# A minibinder against the anaerobic regulatory protein

A methionine in a surface loop marks this site on the bacterial anaerobic regulatory protein, offering a greasy side chain in a neighbourhood rich in glutamates. The binder, 68 residues long, faces it with two helices and the loop between them. All structures and binding outcomes here are computed predictions, with no measurements behind them.

Target sequence: MRKVIMNIPLFKHLTNQEIDELLLITHERRYKKRMVIFMEGEQREAVYFIKYGSVKAYKIDEEGNKQVISLLKEGDMFPHVGFFDQSPYPATAEVVSDTELLVIRIKDFEQLLLKRPQMSIKVMTVMGQKIIDLQNRIQDFISKDVQQRFIQVIIKMASEHGKKHEKGIYLEVPLTNQDFANMVGTTRETVNRMLTQLRKRKVIHLERDGILIYNINDLS

Starting binder: SRADEAFDQRILAFFERAARRPDDFDPEEVEAHFEYFARRLRRLYGGDPALYADRLRRAEDLYRRFLR

A model of the two together, with the target as the first chain:
Amino acid sequence: MRKVIMNIPLFKHLTNQEIDELLLITHERRYKKRMVIFMEGEQREAVYFIKYGSVKAYKIDEEGNKQVISLLKEGDMFPHVGFFDQSPYPATAEVVSDTELLVIRIKDFEQLLLKRPQMSIKVMTVMGQKIIDLQNRIQDFISKDVQQRFIQVIIKMASEHGKKHEKGIYLEVPLTNQDFANMVGTTRETVNRMLTQLRKRKVIHLERDGILIYNINDLS
Amino acid sequence: SRADEAFDQRILAFFERAARRPDDFDPEEVEAHFEYFARRLRRLYGGDPALYADRLRRAEDLYRRFLR
Repeated sequence: MRKVIMNIPLFKHLTNQEIDELLLITHERRYKKRMVIFMEGEQREAVYFIKYGSVKAYKIDEEGNKQVISLLKEGDMFPHVGFFDQSPYPATAEVVSDTELLVIRIKDFEQLLLKRPQMSIKVMTVMGQKIIDLQNRIQDFISKDVQQRFIQVIIKMASEHGKKHEKGIYLEVPLTNQDFANMVGTTRETVNRMLTQLRKRKVIHLERDGILIYNINDLS
Repeated sequence: SRADEAFDQRILAFFERAARRPDDFDPEEVEAHFEYFARRLRRLYGGDPALYADRLRRAEDLYRRFLR
């Protein structure tokens, strides 16, 4: 656990004593694909850090429509808001691949932030980047058509979750085509057609658990 | 607690909507929510098997109706 904590961006450059304090309040939990971690509206009890795997955050409206808010990757903290208040979880968190999490009780994490102001600054930076990401998504909905938005989602996912492969970039995509559709703001059938078009153009290769992108510049 | 009961009522309302209009809801999402709710009830009430079973019964009935 010590080396895992040292690789979490929020916890980089901690002293050995600070890491020892973290170890006392940090627990590990394992989740299988499709398990829910917590639900929107539930009383917040913990903050989580992804050791490995992926987590999707989403909301479901009264009519059953899902809106995917984000896909979270290794090293990410979630939720990234709601510290020092009593707000409930803002979205449902569900693992999209087999995932292992570091778990800290919310009250213990808040005490850590009070004790370590530089961590509070890092949390503020994470929140700021999430705000920028949301602004960019709003701009894309205003200025781009469905195909352009789909391509931007794939490019962003490849940048954040892609792994180097001998034939290009391998994107381990734990999202269903319906999850993609919900993130882009279209139908599953439209996502299927766009993926098929990319495959026929030999820009991608589709596998059960992922997408091989031969050259990211050819996605445009 | 009162917060826990308020949330439980909210999630029961979710299952009621799903059972009433099953074509509007993704079966995999409803299943994931039900499995989570069952785990939550076990965490909260697992020390009293009769209470756990009682609190789970309403959600189980609604989920079975959804599957029909």

Each round makes one swap in the parent sequence, meaning the best binder so far, and is judged against that parent.

## The binder's second helix

Q: Round 1 tries Arg43Phe in the second helix. What follows?

A: The swap is predicted to diminish binding. Arg43 forms a salt bridge with target Glu42, which the uncharged ring only grazes. The binder also shifts and its contacts change elsewhere, so the lost bridge may be only part of the cause.

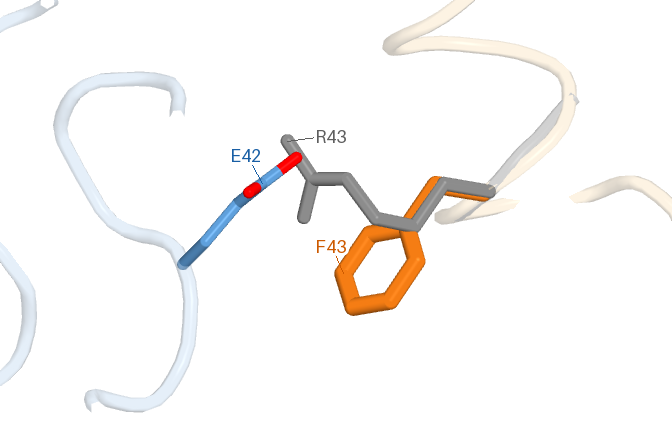
Arg43Phe beside target Glu42, with the old binder laid onto the new pose, the old side chain gray, the new one orange and the target blue. The close-ups each come from a single predicted structure, whose polar contacts are dashed; the description keeps to bonds found in a majority of the models.

Q: What does His33Leu, earlier in that helix, do in round 2?

A: It is predicted to stabilize the complex, and it enters the parent sequence. Histidine rests against target Met39 and Tyr58, whereas leucine keeps only Met39. A wholly nonpolar side chain probably suits the methionine better than a polar ring does.

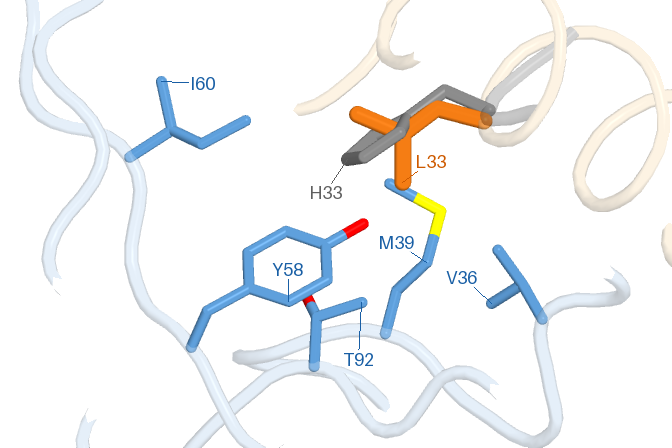
His33Leu among target Val36, Met39, Tyr58, Ile60 and Thr92.

## The binder's loop

Q: Round 3 reverses a loop charge with Asp24Arg. How does it fare?

A: The reversal is predicted to boost binding and is carried forward. Aspartate hardly reaches target Glu63 and Gly64, while the longer, positive arginine makes a salt bridge with Glu63, the likely source of the gain. Elsewhere, binder Glu29 loses both a hydrogen bond to target Tyr58 and a close approach to the like-charged Glu94.

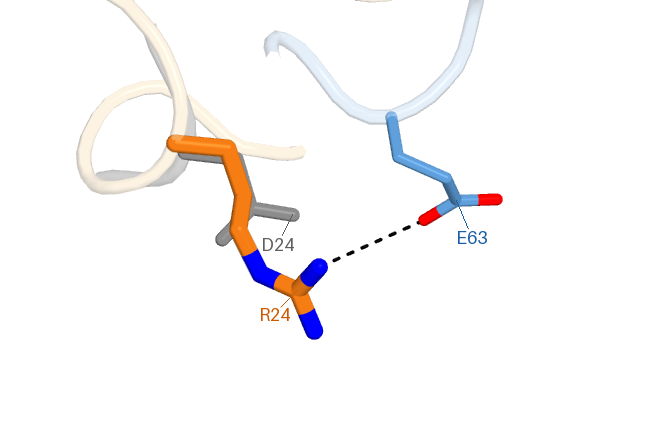
Asp24Arg next to target Glu63.

Q: And Arg24Ile at the same spot, in round 4?

A: Isoleucine is predicted to destabilize the complex, so Arg24 stays. It leans on target Glu63 but cannot form the salt bridge, which suggests that charge matters more here than simple contact.

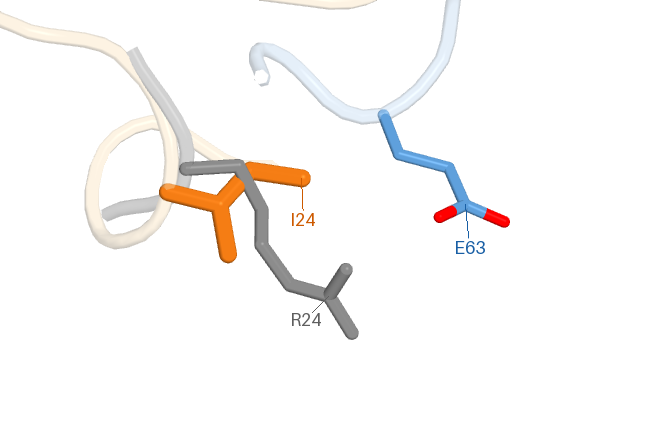
Arg24Ile next to target Glu63.

## Around target Glu42

Q: What comes of Tyr36Arg, in the second helix, in round 5?

A: It is predicted to diminish binding sharply and is dropped. Tyrosine lies across target Val36, Ile37, Phe38, Met39 and Glu42, and hydrogen-bonds to Glu42. Arginine still meets Val36 and Met39, bonds to the Ile37 backbone and pairs with Glu42, but the broad packing shrinks, and binder Arg24 loses its bridge to target Glu63. The new polar links apparently cannot replace the ring.

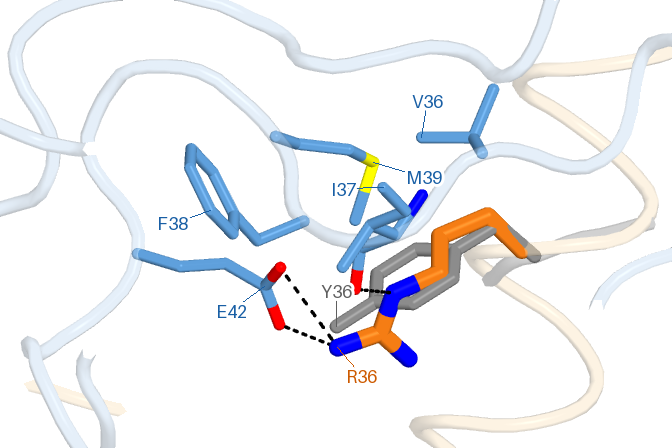
Tyr36Arg against target Val36, Ile37, Phe38, Met39 and Glu42.

Q: Round 6 adds a hydroxyl in the first helix with Phe7Tyr. What is the effect?

A: The addition is predicted to destabilize the complex, and Phe7 remains. Phenylalanine covers target Met39, Gly41 and Glu42. Tyrosine gains a hydrogen bond to the Glu40 backbone but leaves Met39, seemingly a poor exchange.

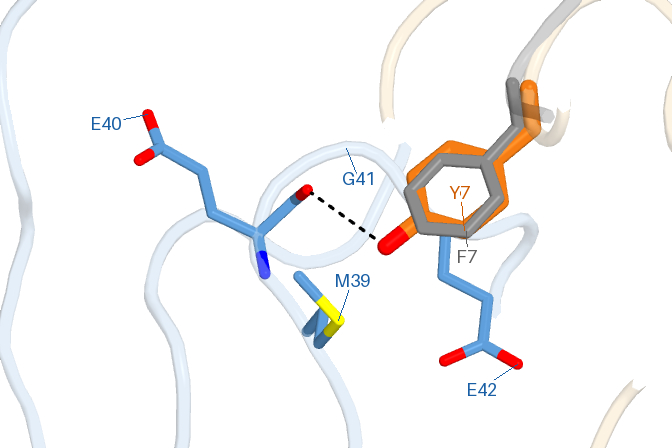
Phe7Tyr with target Met39, Glu40, Gly41 and Glu42.

Q: How does Phe7Arg compare with the parent in round 7?

A: This swap is predicted to destabilize the complex greatly and is set aside. Arginine touches target Glu42, hydrogen-bonds to Gln43 and forms a salt bridge with Glu45, but it too leaves Met39. Binder Phe14 picks up that methionine, while Arg43 loses its bridge to Glu42. Both swaps at position 7 point to the value of a ring on Met39.

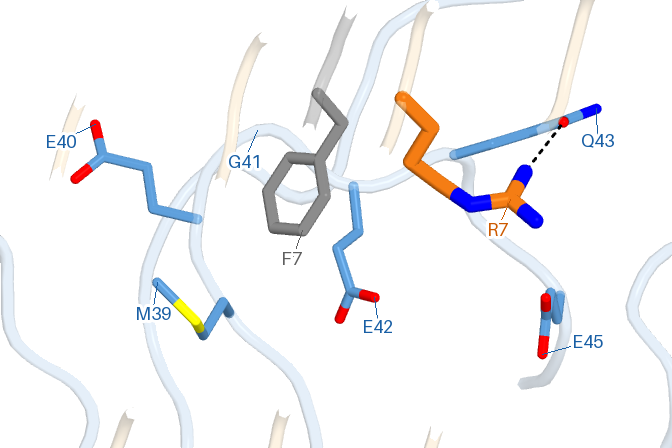
Phe7Arg with target Met39, Glu40, Gly41, Glu42, Gln43 and Glu45.

Q: Round 8 makes Arg43Glu in the second helix. What happens?

A: Glutamate is predicted to diminish binding, so the parent keeps Arg43. The bridge to target Glu42 disappears and the new side chain finds no lasting partner, although binder Arg40 gains a bridge to target Glu45. Taken with round 1, this suggests that position 43 needs a positive charge.

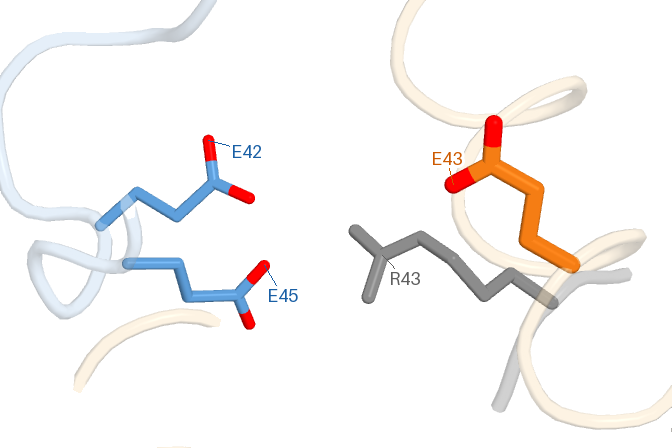
Arg43Glu near target Glu42 and Glu45.

## The start of the second helix

Q: What does Glu31Arg do in round 9?

A: Predicted binding is essentially unchanged, and the parent stands. Neither side chain holds a steady contact with the target in this comparison, which probably explains the indifference.

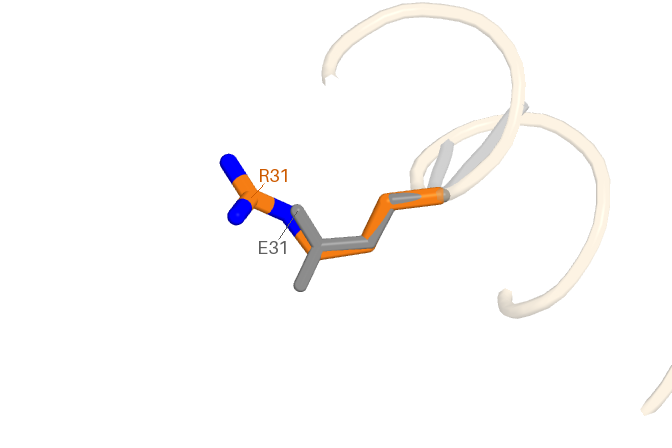
Glu31Arg, with no target residue near enough to be drawn.

Q: What about another charge reversal, Glu28Lys, in round 10?

A: The complex is predicted to be about as stable as before, and Glu28 is retained. Its salt bridge with target Arg34 gives way to packing and a backbone hydrogen bond with the same residue. Either the bridge contributes little or the new contacts make up for it.

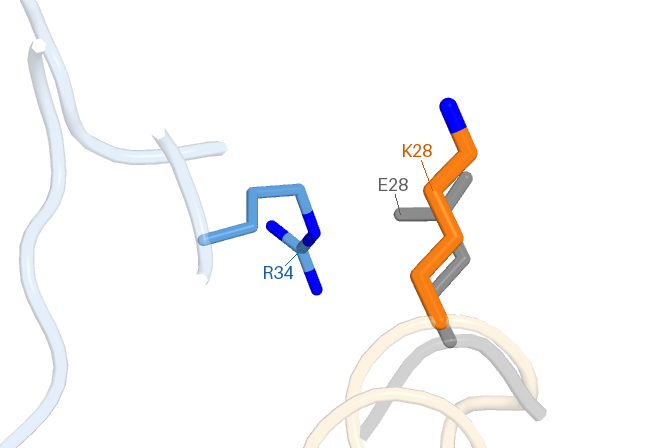
Glu28Lys beside target Arg34.

## Around target Met39

Q: Round 11 tries Leu33Val in the second helix. How does it turn out?

A: Valine is predicted to diminish binding severely and is not kept. Both side chains touch target Met39, so the contacts alone do not explain the drop. Valine is shorter and less favorable in a helix, and either trait could matter.

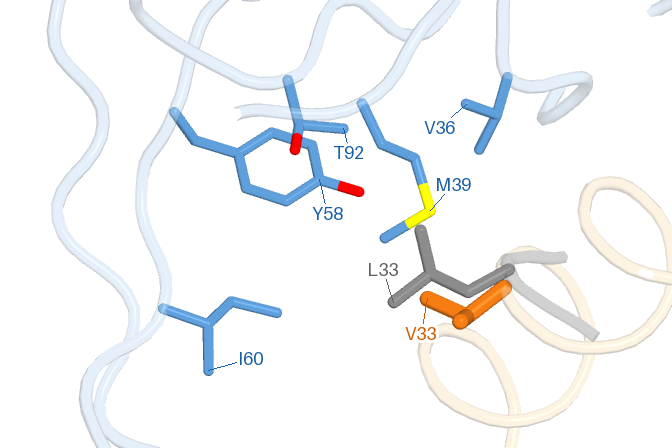
Leu33Val among target Val36, Met39, Tyr58, Ile60 and Thr92.

Q: What follows from Ile11Phe, in the first helix, in round 12?

A: The larger residue is predicted to destabilize the complex, leaving Ile11 in place. Each rests on target Met39, so again the contacts give no clear reason. The rigid ring may fit the space less well.

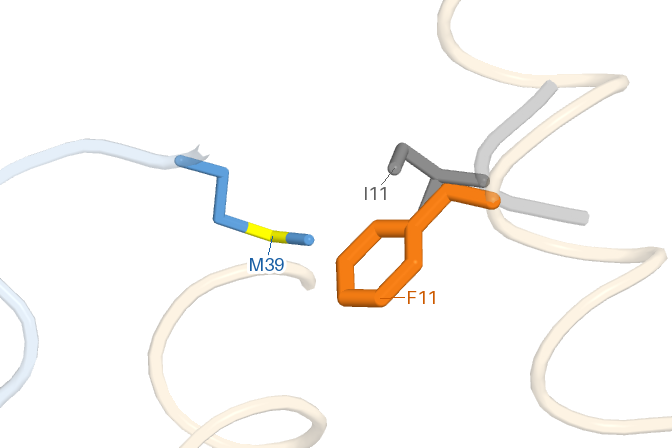
Ile11Phe against target Met39.

Q: And Leu33Pro, in round 13?

A: Proline is predicted to destabilize the complex strongly, and Leu33 stays. Contact with target Met39 persists, so the cause may lie in the binder itself. Proline lacks the backbone amide hydrogen that a helix relies on, and it also has less reach than leucine.

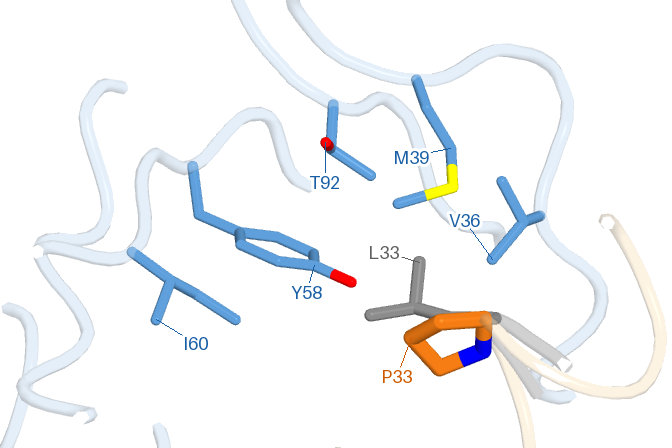
Leu33Pro among target Val36, Met39, Tyr58, Ile60 and Thr92.

## Polar positions along the second helix

Q: Round 14 brings Glu29Thr. What is the result?

A: Threonine is predicted to boost binding and joins the parent sequence. Glutamate forms a salt bridge with target Lys66 but also sits near the negative Asp179. Threonine holds Lys66 through a hydrogen bond and settles against target Tyr58, plausibly keeping a polar link while shedding the repulsion.

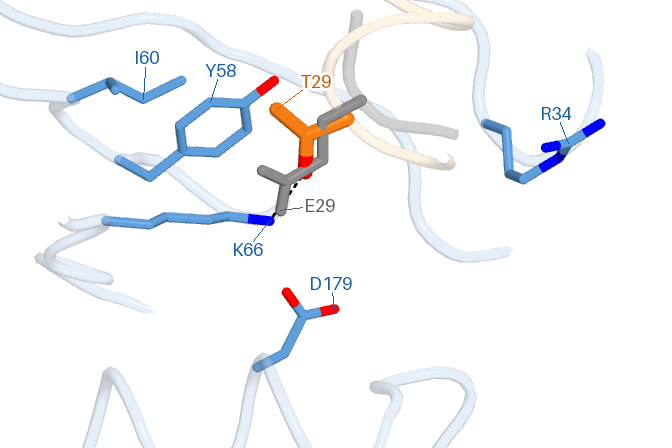
Glu29Thr with target Arg34, Tyr58, Ile60, Lys66 and Asp179.

Q: How does Arg40Asn fare in round 15?

A: It is predicted to diminish binding and is discarded. Arg40 pairs with target Glu42, whereas the shorter, neutral asparagine has no steady partner. New contacts elsewhere, from binder Arg10 to the target Glu40 backbone and from Leu33 to target Val36, apparently do not compensate.

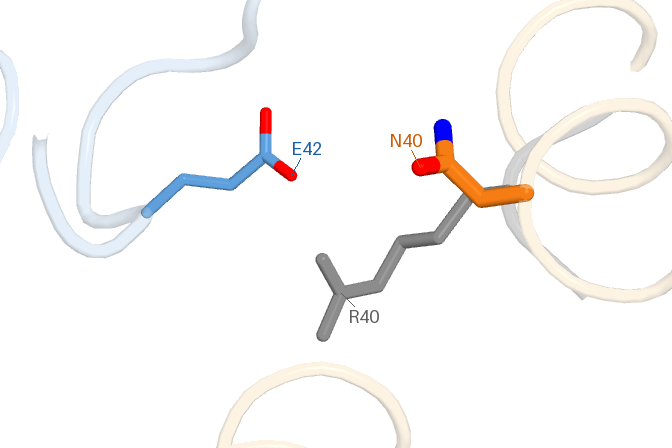
Arg40Asn near target Glu42.

Q: What does the neighbouring swap Arg39Tyr do in round 16?

A: It makes little difference to predicted binding, and the parent is unchanged. Arginine hydrogen-bonds to the backbone of target Val36, while tyrosine makes no lasting contact. Binder Arg43 gains a bridge to target Glu45, which might offset the loss.

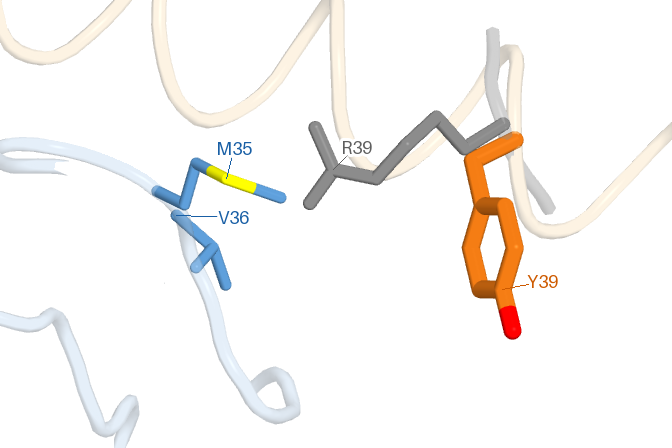
Arg39Tyr near target Met35 and Val36.

Q: And Arg39Val, in round 17?

A: Predicted stability holds about level, and Arg39 stays. Valine also gives up the bond to target Val36, while binder Arg40 gains packing against target Glu42. With such different replacements tolerated, that hydrogen bond appears dispensable.

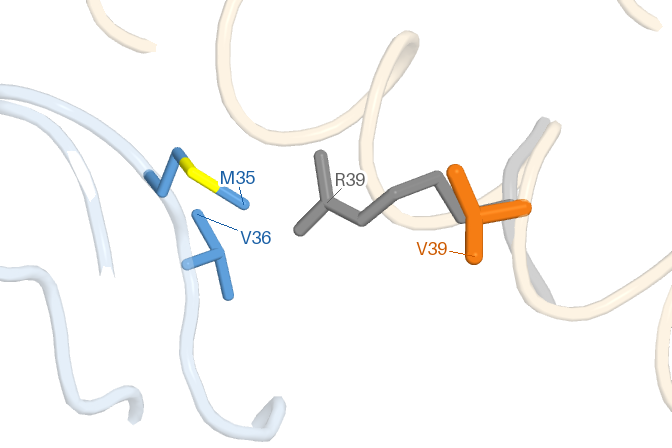
Arg39Val near target Met35 and Val36.

## The whole interface

The best design carries His33Leu, Asp24Arg and Glu29Thr, which together are predicted to stabilize the complex greatly relative to the start.

Final binder: SRADEAFDQRILAFFERAARRPDRFDPETVEALFEYFARRLRRLYGGDPALYADRLRRAEDLYRRFLR

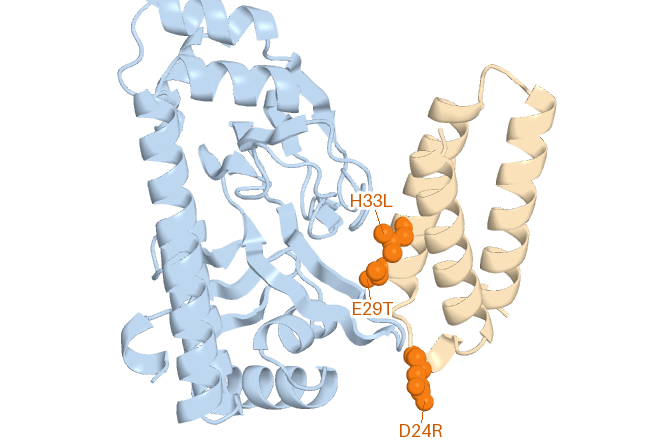
The final complex, with the target pale blue, the binder pale orange and the side chains that differ from the start as orange spheres.

The predictions favor a fitted, largely nonpolar cover for target Met39, built from binder Phe7, Ile11, Leu33 and Tyr36, with the tyrosine also bonding to Glu42. Around this core they favor positive side chains facing the target's glutamates: Arg40 and Arg43 toward Glu42, and Arg24 toward Glu63. At binder position 29, near both target Lys66 and Asp179, a small neutral hydrogen-bonding residue is preferred to an acid. Positions 28, 31 and 39 tolerate the swaps tried, although Glu31 does pair with target Arg34 in the final model.

The predictions disfavor trading the ring packing at binder positions 7 and 36 for polar contacts, putting valine or proline at 33, enlarging 11 to phenylalanine, and removing the positive charge at 24, 40 or 43.